Mutating an antibody Fv against a helix-turn-helix domain protein

The target is a helix-turn-helix domain protein from Bacteroidota: MLFNLIGKSMAKREKVNLNRLRIVLAEKNKTNRWLAEQLGVTEGTVSKWATNTHQPTLETLYQISVLFKIDIHDLIESTLPKK

The starting Fv, numbered sequentially along each chain, is: VH: QVQLVQSGAEVKKPGSSVKVSCKASGGSIVVFANSWVRQAPGQGLEWMGWIILLLGKTNYAQKFQGRVIITADESSNTAYMELNSLKSEDTAVYYCAKAVLLFPPGVPGYRVTPIDIWGQGTMVTVSS VL: DIVLTQTPLSLPVSLGDQASISCRSSQSLLGSDGDNELHWYLQKPGQSPKLLIYKASNRYSGVPDRFSGSGSGTDFTLKISRVEAEDLGVYFCSQTLNPERMTFGAGTKLELK

The two are predicted to dock like this:
Amino acid sequence: MLFNLIGKSMAKREKVNLNRLRIVLAEKNKTNRWLAEQLGVTEGTVSKWATNTHQPTLETLYQISVLFKIDIHDLIESTLPKK
Amino acid sequence: QVQLVQSGAEVKKPGSSVKVSCKASGGSIVVFANSWVRQAPGQGLEWMGWIILLLGKTNYAQKFQGRVIITADESSNTAYMELNSLKSEDTAVYYCAKAVLLFPPGVPGYRVTPIDIWGQGTMVTVSS
Amino acid sequence: DIVLTQTPLSLPVSLGDQASISCRSSQSLLGSDGDNELHWYLQKPGQSPKLLIYKASNRYSGVPDRFSGSGSGTDFTLKISRVEAEDLGVYFCSQTLNPERMTFGAGTKLELK
Repeated sequence: MLFNLIGKSMAKREKVNLNRLRIVLAEKNKTNRWLAEQLGVTEGTVSKWATNTHQPTLETLYQISVLFKIDIHDLIESTLPKK
Repeated sequence: QVQLVQSGAEVKKPGSSVKVSCKASGGSIVVFANSWVRQAPGQGLEWMGWIILLLGKTNYAQKFQGRVIITADESSNTAYMELNSLKSEDTAVYYCAKAVLLFPPGVPGYRVTPIDIWGQGTMVTVSS
Repeated sequence: DIVLTQTPLSLPVSLGDQASISCRSSQSLLGSDGDNELHWYLQKPGQSPKLLIYKASNRYSGVPDRFSGSGSGTDFTLKISRVEAEDLGVYFCSQTLNPERMTFGAGTKLELK
């Protein structure tokens, strides 16, 4: 039986890309600072979202989708193989 | 750089209505709580109400319920406040103001930021 | 509606004085997240109000450190350690605990003796 609680704390945490905020920002030609101002959050918070270090809430993704007039699914990575 | 620019001063007779506009730039009113606050000469600030387009909601202070209509037009990025049945005590500067909705993790419902951006104000004078 | 009562309504000072302004709420402004939803504004003559302190004690960007806010629940205080001429005007407290019914205190006029 492995000692998962002790041994795994030393491993570097692998980032999982769940959101597409960085891509959408680039497509809309908007900065992290601009989005931070729109949503009343810090630029650091938006940066953590864009790098997938932290995730926005579903409600925040909804807010962003309405702001950009895009489908909320454009802000989330697909889990299905591309056709 | 969000900015709010309001329509010009108005002089009105008692019993009439006024509609003040507030055009936003540098941001979209869809994600704002678009608030209206008035200040009678030499007096304090009175919150009148707001519109939140994202939620499809308007809320009015009880004092103004039935006389105030707050609307917004996303395509022109402009909010409006209409005050009906004007009286001399409605003489005031009317401000539009911006707060933003927050959806923090682990908090039921929503929060708003404090108002951080104010329009320049619109003087409305009600006199015979 | 949440009623905010400010004292004093007028505060005459000399430049360099310490000033203290009170805001009392009809109900607790402490949110479930541990933040007090009480904010302070300064309105200088002829200008729109400007945000000074948010969530009881946090200085807004560009606000000098001579301004400090304190308090929790129902009782809040704004302090100015050394009043300068640019600090003269009317100070308002405001609450956002009820996001559907924002309210303001009546204001405190900071003026020269």

All structures and binding effects here are computed, not measured, and may be mistaken.

Problem: Step 1 puts alanine in place of VH Val100, which rests against target Leu39 and Gly40. Does this weaken binding?

Solution: No, it strengthens predicted binding, and the variant becomes the reference, the best design so far and the base for further mutations. Alanine only grazes the same residues, so a smaller side chain may fit more comfortably.

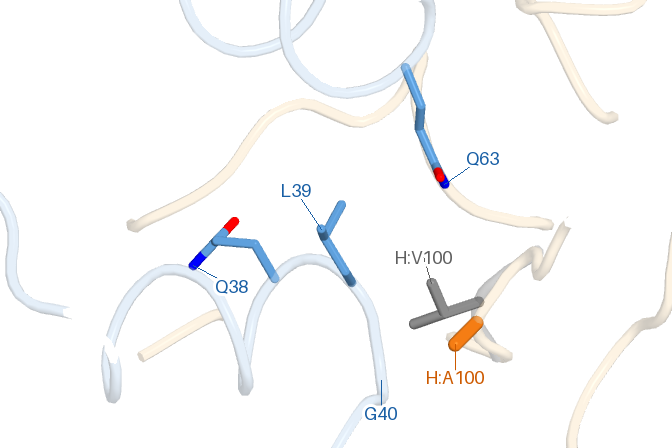
Alanine (orange) in place of VH Val100 (gray), with target Leu39 and Gly40 (blue). In every panel, a dashed line is a polar contact in that particular model; the description keeps to bonds found in a majority of the models.

Problem: Step 2 puts serine in place of VH Val31, which contacts target Gln63, Val66 and Leu67 and makes a backbone hydrogen bond to Gln63. Should we worry about binding?

Solution: Yes, it is predicted to worsen, so the reference stands. No reliable bound structure emerges. Small, polar serine probably suits this largely hydrophobic patch poorly.

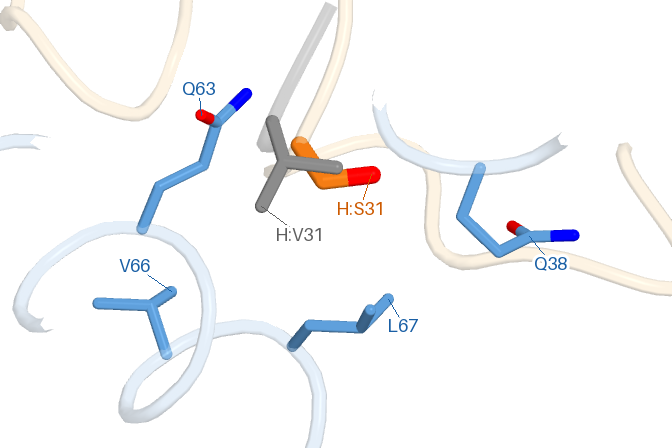
Serine in place of VH Val31, with target Gln63, Val66 and Leu67.

Problem: Step 3 puts tryptophan in place of VH Ala100, which grazes target Leu39 and Gly40, and asparagine in place of VH Pro104, which brushes target Thr57. What is the verdict?

Solution: Strongly detrimental in the prediction, with no dependable pose, and both are dropped. Tryptophan may crowd the target, or losing proline may loosen the loop.

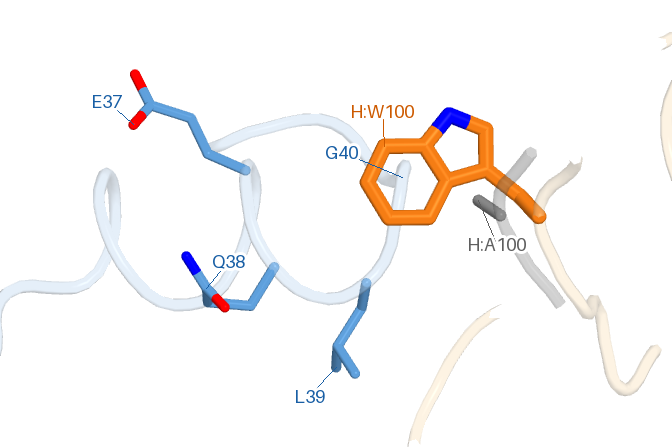
Tryptophan in place of VH Ala100, with target Leu39 and Gly40.

Problem: Step 4 puts isoleucine in place of both VH Val31 and VH Val112. The first contacts target Gln63, Val66 and Leu67, while the second has no steady target contact. Does this weaken binding?

Solution: No, predicted binding strengthens, and both join the reference. The contacts are unchanged. Ile31 may fill the hydrophobic patch better, but its effect cannot be separated from that of Ile112.

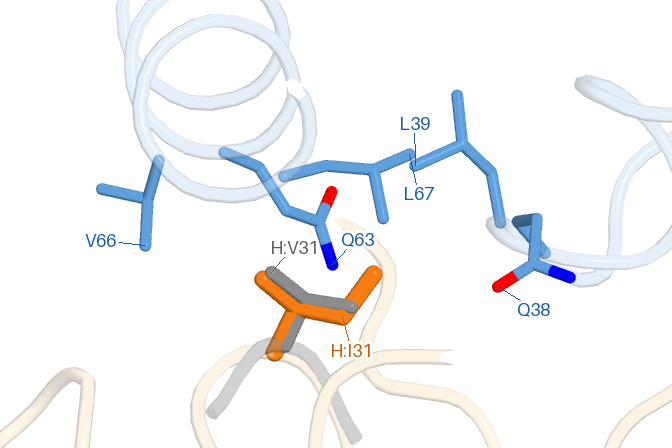
Isoleucine in place of VH Val31, with target Gln63, Val66 and Leu67.

Problem: Step 5 puts histidine in place of VH Phe103 and leucine in place of VH Pro104. The phenylalanine lies against target Glu59 and Gln63 and makes a backbone hydrogen bond to target Thr57, which the proline brushes. Is there cause for concern?

Solution: Yes, binding is predicted to worsen greatly, and neither is kept. The pose is uncertain. A more polar ring or a floppier loop could be responsible.

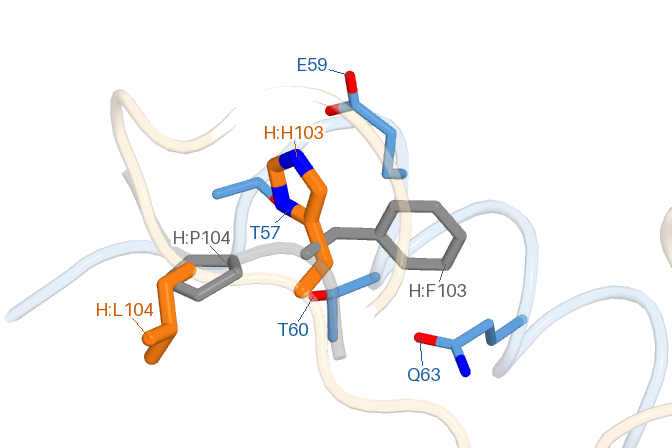
Histidine and leucine in place of VH Phe103 and Pro104, with target Thr57, Glu59 and Gln63.

Problem: Step 6 puts lysine in place of VH Ala100, beside target Leu39 and Gly40, and tryptophan in place of VH Phe103, which contacts target Thr57, Glu59 and Gln63. What is the verdict?

Solution: Predicted to be very harmful, so the reference stays. The Fv cannot be placed reliably, perhaps because one or both side chains are too large.

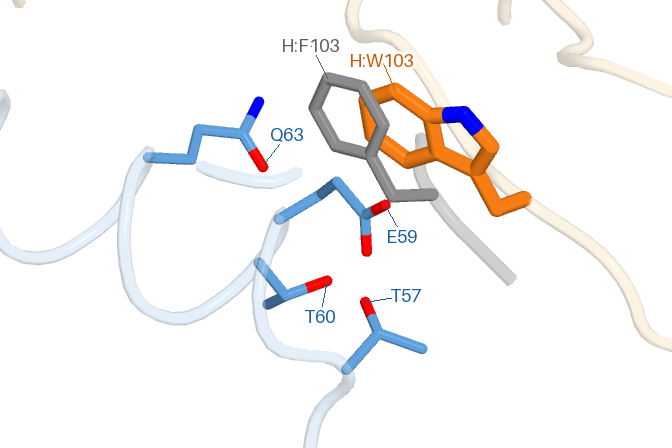
Tryptophan in place of VH Phe103, overlaid on the earlier pose, with target Glu59 and Gln63.

Problem: Step 7 puts tryptophan in place of VH Leu101, which makes a backbone hydrogen bond to target Gln63. Does this weaken binding?

Solution: Yes, in the model, and it is dropped. Tryptophan keeps the bond and leans on Gln63, while VH Val2 and Gly26 gain contacts with target Glu37 and Trp34. However, VH Val30 leaves target Val66, and VH Ile31 and Phe103 lose their backbone bonds, suggesting that the bulky ring strains the fit elsewhere.

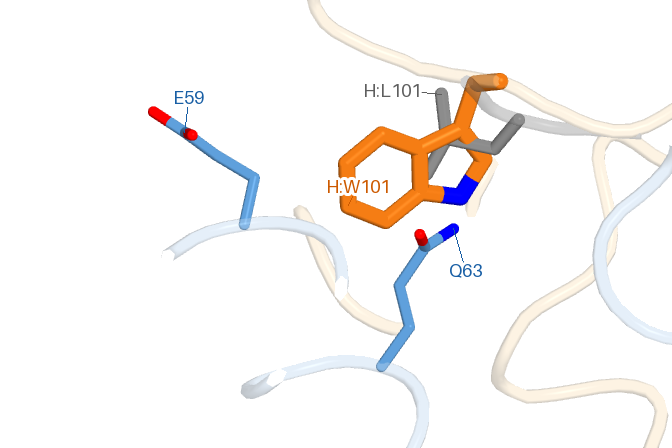
Tryptophan in place of VH Leu101, with target Glu59 and Gln63.

Problem: Step 8 puts aspartate in place of VH Gly26, which makes a backbone hydrogen bond to target Gln38. Should we worry?

Solution: No, it is expected to enhance binding and enters the reference. Aspartate keeps that bond and adds a hydrogen bond to target Trp34. Its carboxylate suits the indole NH, which may explain the gain.

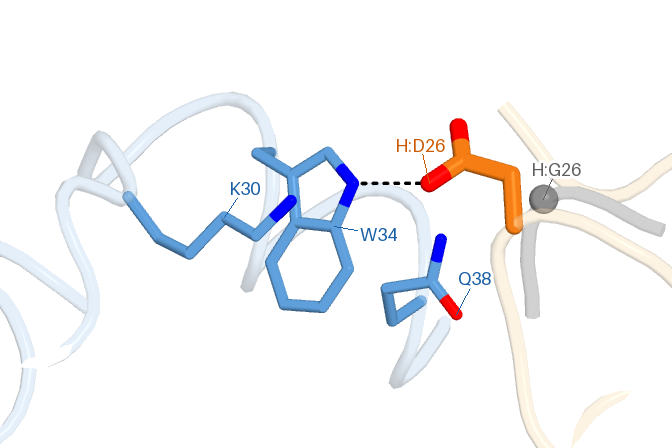
Aspartate in place of VH Gly26, with target Trp34 and Gln38.

Problem: Step 9 puts leucine in place of VH Val30, which touches target Val66, and glutamate in place of VH Leu54, which touches target Tyr62 and Val66. What is the verdict?

Solution: Severely detrimental to modelled binding, with no trustworthy pose, and both are discarded. A charge on this hydrophobic surface is a plausible cause, as is crowding by the larger leucine.

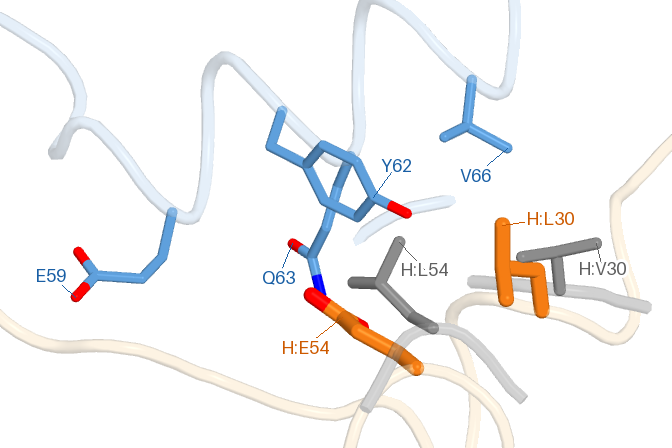
Leucine and glutamate in place of VH Val30 and Leu54, with target Tyr62 and Val66.

Problem: Step 10 puts valine back in place of both VH Ile31, against target Gln63, Val66 and Leu67, and VH Ala100, beside target Leu39 and Gly40. Does this weaken binding?

Solution: Yes, predicted binding falls sharply, and the reference holds. The direction agrees with steps 1 and 4, but without a reliable pose, contacts cannot explain the size of the loss.

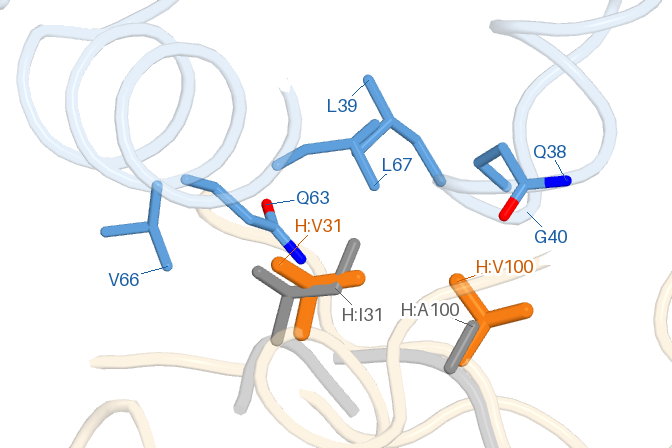
Valines in place of VH Ile31 and Ala100, with target Leu39, Gly40, Gln63 and Leu67.

Problem: Step 11 puts histidine in place of VH Leu101, backbone-bonded to target Gln63, and lysine in place of VH Phe103, which contacts target Thr57, Glu59 and Gln63. Is binding at risk?

Solution: Yes, it is predicted to be far worse, and neither is retained. No clear pose forms. Lysine might seem a good partner for target Glu59, but losing hydrophobic side chains may outweigh any attraction.

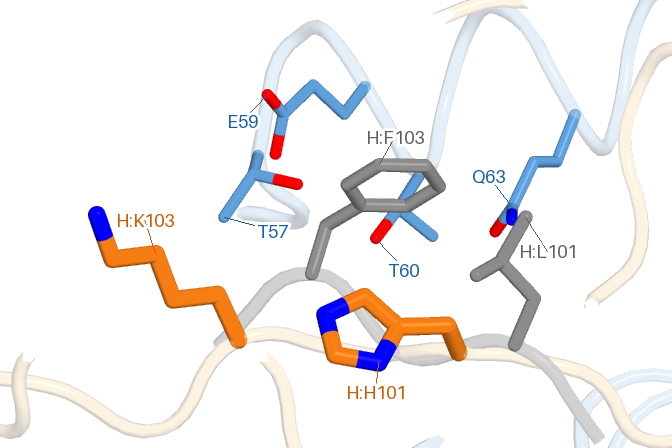
Histidine and lysine in place of VH Leu101 and Phe103, with target Glu59 and Gln63.

Problem: Step 12 puts aspartate in place of VH Ser28, which lightly touches target Gln38 and Leu67. What is the verdict?

Solution: Computed to be highly detrimental, so serine stays. Aspartate forms a salt bridge with target Lys69, and VH Leu54 gains contact with target Gln63. These contacts do not explain the loss, though stripping water from the new charge may be costly.

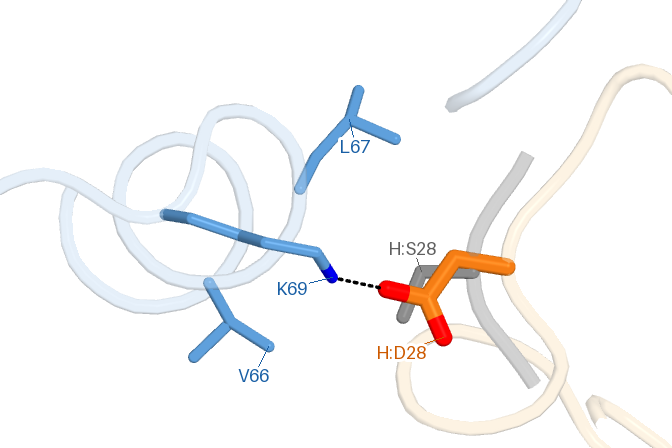
Aspartate in place of VH Ser28, with target Leu67 and Lys69.

Problem: Step 13 puts tyrosine in place of VL Glu37, which has no lasting target contact. Does this weaken binding?

Solution: No, predicted binding looks unaffected, and the reference is unchanged. Tyrosine also fails to engage the target, which is probably why it matters little.

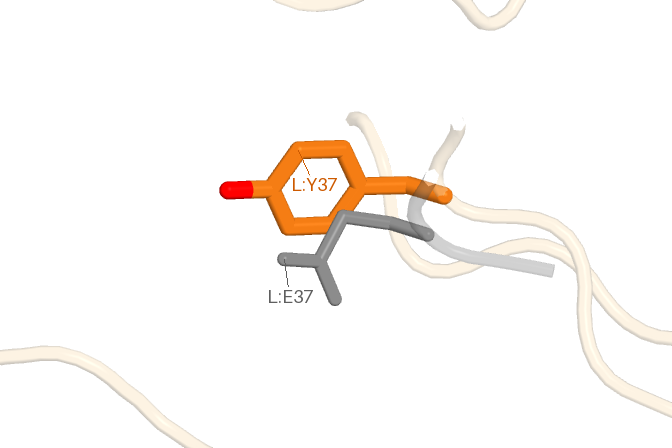
Tyrosine in place of VL Glu37, with no target residue near enough to draw.

Problem: Step 14 puts alanine in place of both VH Ser28, which grazes target Gln38 and Leu67, and VH Pro114, which lacks steady target contact. Should we be concerned?

Solution: No, binding is expected to improve, and both join the reference. Neither alanine adds contacts, but VH Leu54 meets target Gln63, VH Ala100 settles against target Gly40, and VH Lys98 hydrogen-bonds to the backbone of target Glu37. The benefit seems indirect and could come from either mutation.

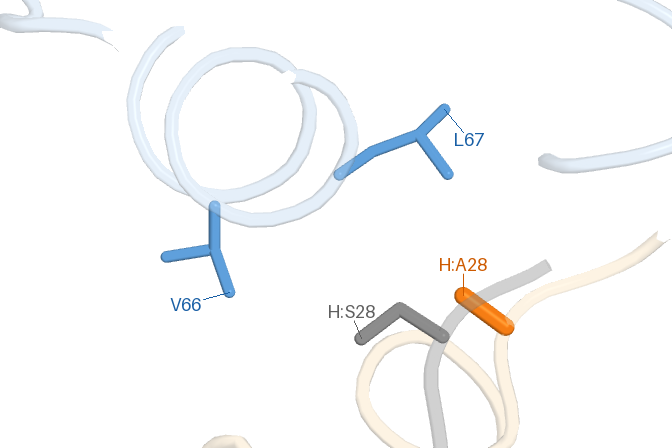
Alanine in place of VH Ser28, with target Val66 and Leu67.

Problem: Step 15 puts tyrosine in place of VH Leu54, which nestles against target Tyr62, Gln63 and Val66. What is the verdict?

Solution: Very damaging to predicted binding, so leucine stays. Tyrosine retains only Tyr62, VH Val30 loses target Val66, and VH Asp26 and Ile31 lose contacts with target Gln38. The ring probably fits poorly where branched leucine sits.

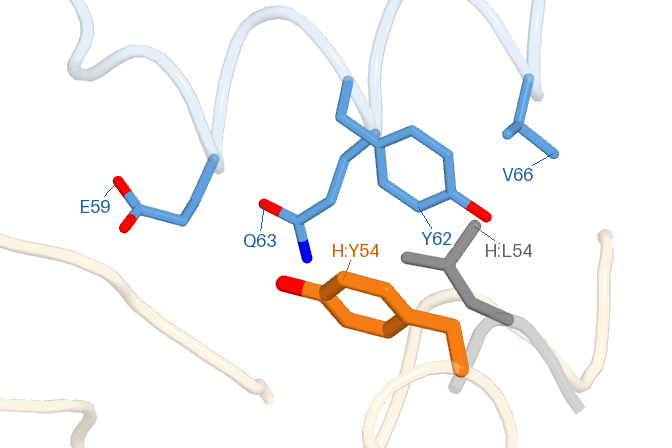
Tyrosine in place of VH Leu54, with target Tyr62, Gln63 and Val66.

Problem: Step 16 puts valine in place of VH Ile31, now touching target Gln38, Gln63 and Leu67, and isoleucine in place of VH Phe103, which contacts target Thr57, Glu59 and Gln63. Does this weaken binding?

Solution: Yes, greatly in the prediction, and both are dropped. The pose is unresolved. Both side chains shrink, so hydrophobic character without the matching shape may be insufficient.

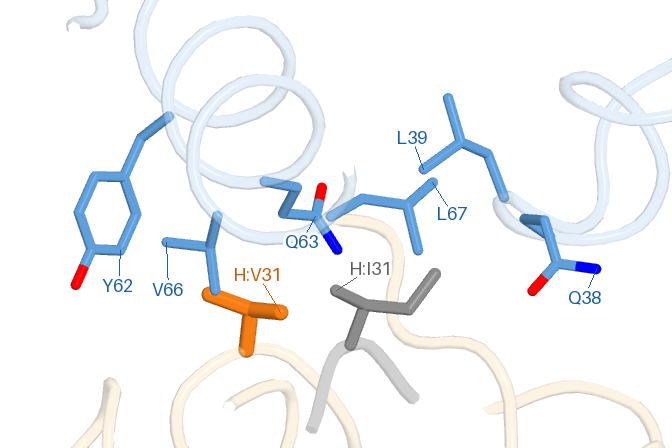
Valine in place of VH Ile31, with target Gln38, Gln63 and Leu67.

Problem: Step 17 puts aspartate in place of VH Leu102, which skims target Leu39, Gly40 and Val41. Should we fear for binding?

Solution: Yes, it is predicted to worsen sharply, and the reference stands. Aspartate makes no steady contact. Losing such light contacts hardly explains this, but a charge may be unwelcome beside these nonpolar residues.

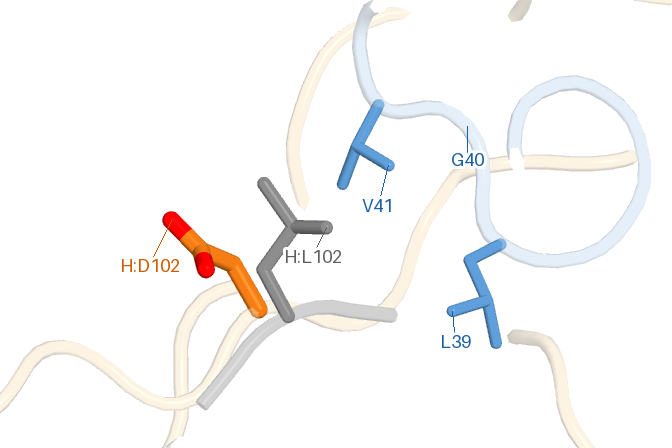
Aspartate in place of VH Leu102, with target Leu39, Gly40 and Val41.

Problem: Step 18 puts asparagine in place of VH Leu54, against target Tyr62, Gln63 and Val66, and glycine in place of VH Leu102, which skims target Leu39 to Val41. What is the verdict?

Solution: Strongly detrimental in the model, and neither is kept. Asparagine holds only Tyr62, and glycine just brushes Leu39. The Fv shifts, bringing VH Thr113 and VL Lys55 to target Gly40 and VL Tyr54 to target Val41, while VH Asp26, Val30 and Ile31 lose contacts. One or both leucines probably help set the pose.

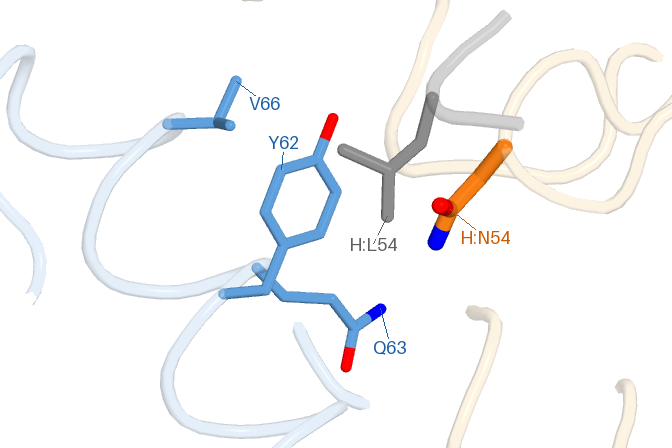
Asparagine in place of VH Leu54, with target Tyr62, Gln63 and Val66.

The best design comes from step 14 and carries VH Asp26, Ala28, Ile31, Ala100, Ile112 and Ala114. It has a confidently modelled interface and is predicted to bind far better than the start: VH: QVQLVQSGAEVKKPGSSVKVSCKASDGAIVIFANSWVRQAPGQGLEWMGWIILLLGKTNYAQKFQGRVIITADESSNTAYMELNSLKSEDTAVYYCAKAALLFPPGVPGYRITAIDIWGQGTMVTVSS VL: DIVLTQTPLSLPVSLGDQASISCRSSQSLLGSDGDNELHWYLQKPGQSPKLLIYKASNRYSGVPDRFSGSGSGTDFTLKISRVEAEDLGVYFCSQTLNPERMTFGAGTKLELK

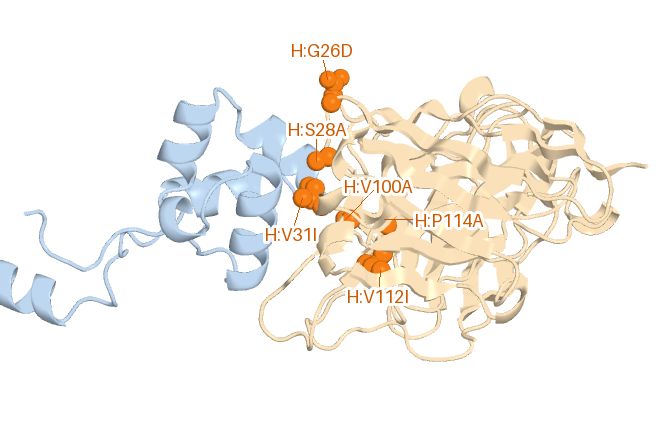
The final complex, with the target pale blue, the binder pale orange and the changed side chains as orange spheres.

The predictions favor a VH-led interface with closely fitted hydrophobic side chains. VH Val30, Ile31 and Leu54 cover target Tyr62, Gln63, Val66 and Leu67, while the ring of VH Phe103 lies on target Glu59 and Gln63 and VH Pro105 meets target Thr57. Backbone hydrogen bonds tie VH Asp26, Ile31, Leu101 and Phe103 to the target, and VH Lys98 reaches target Glu37.

They also favor small alanine at VH 100 and aspartate at VH 26, although its bond to target Trp34 is not seen in the final model. They disfavor aspartate at VH 28 or 102, serine at VH 31, and large rings at VH 54 or 101. Every replacement of VH Phe103 or Pro104 also fares badly, though always alongside another mutation.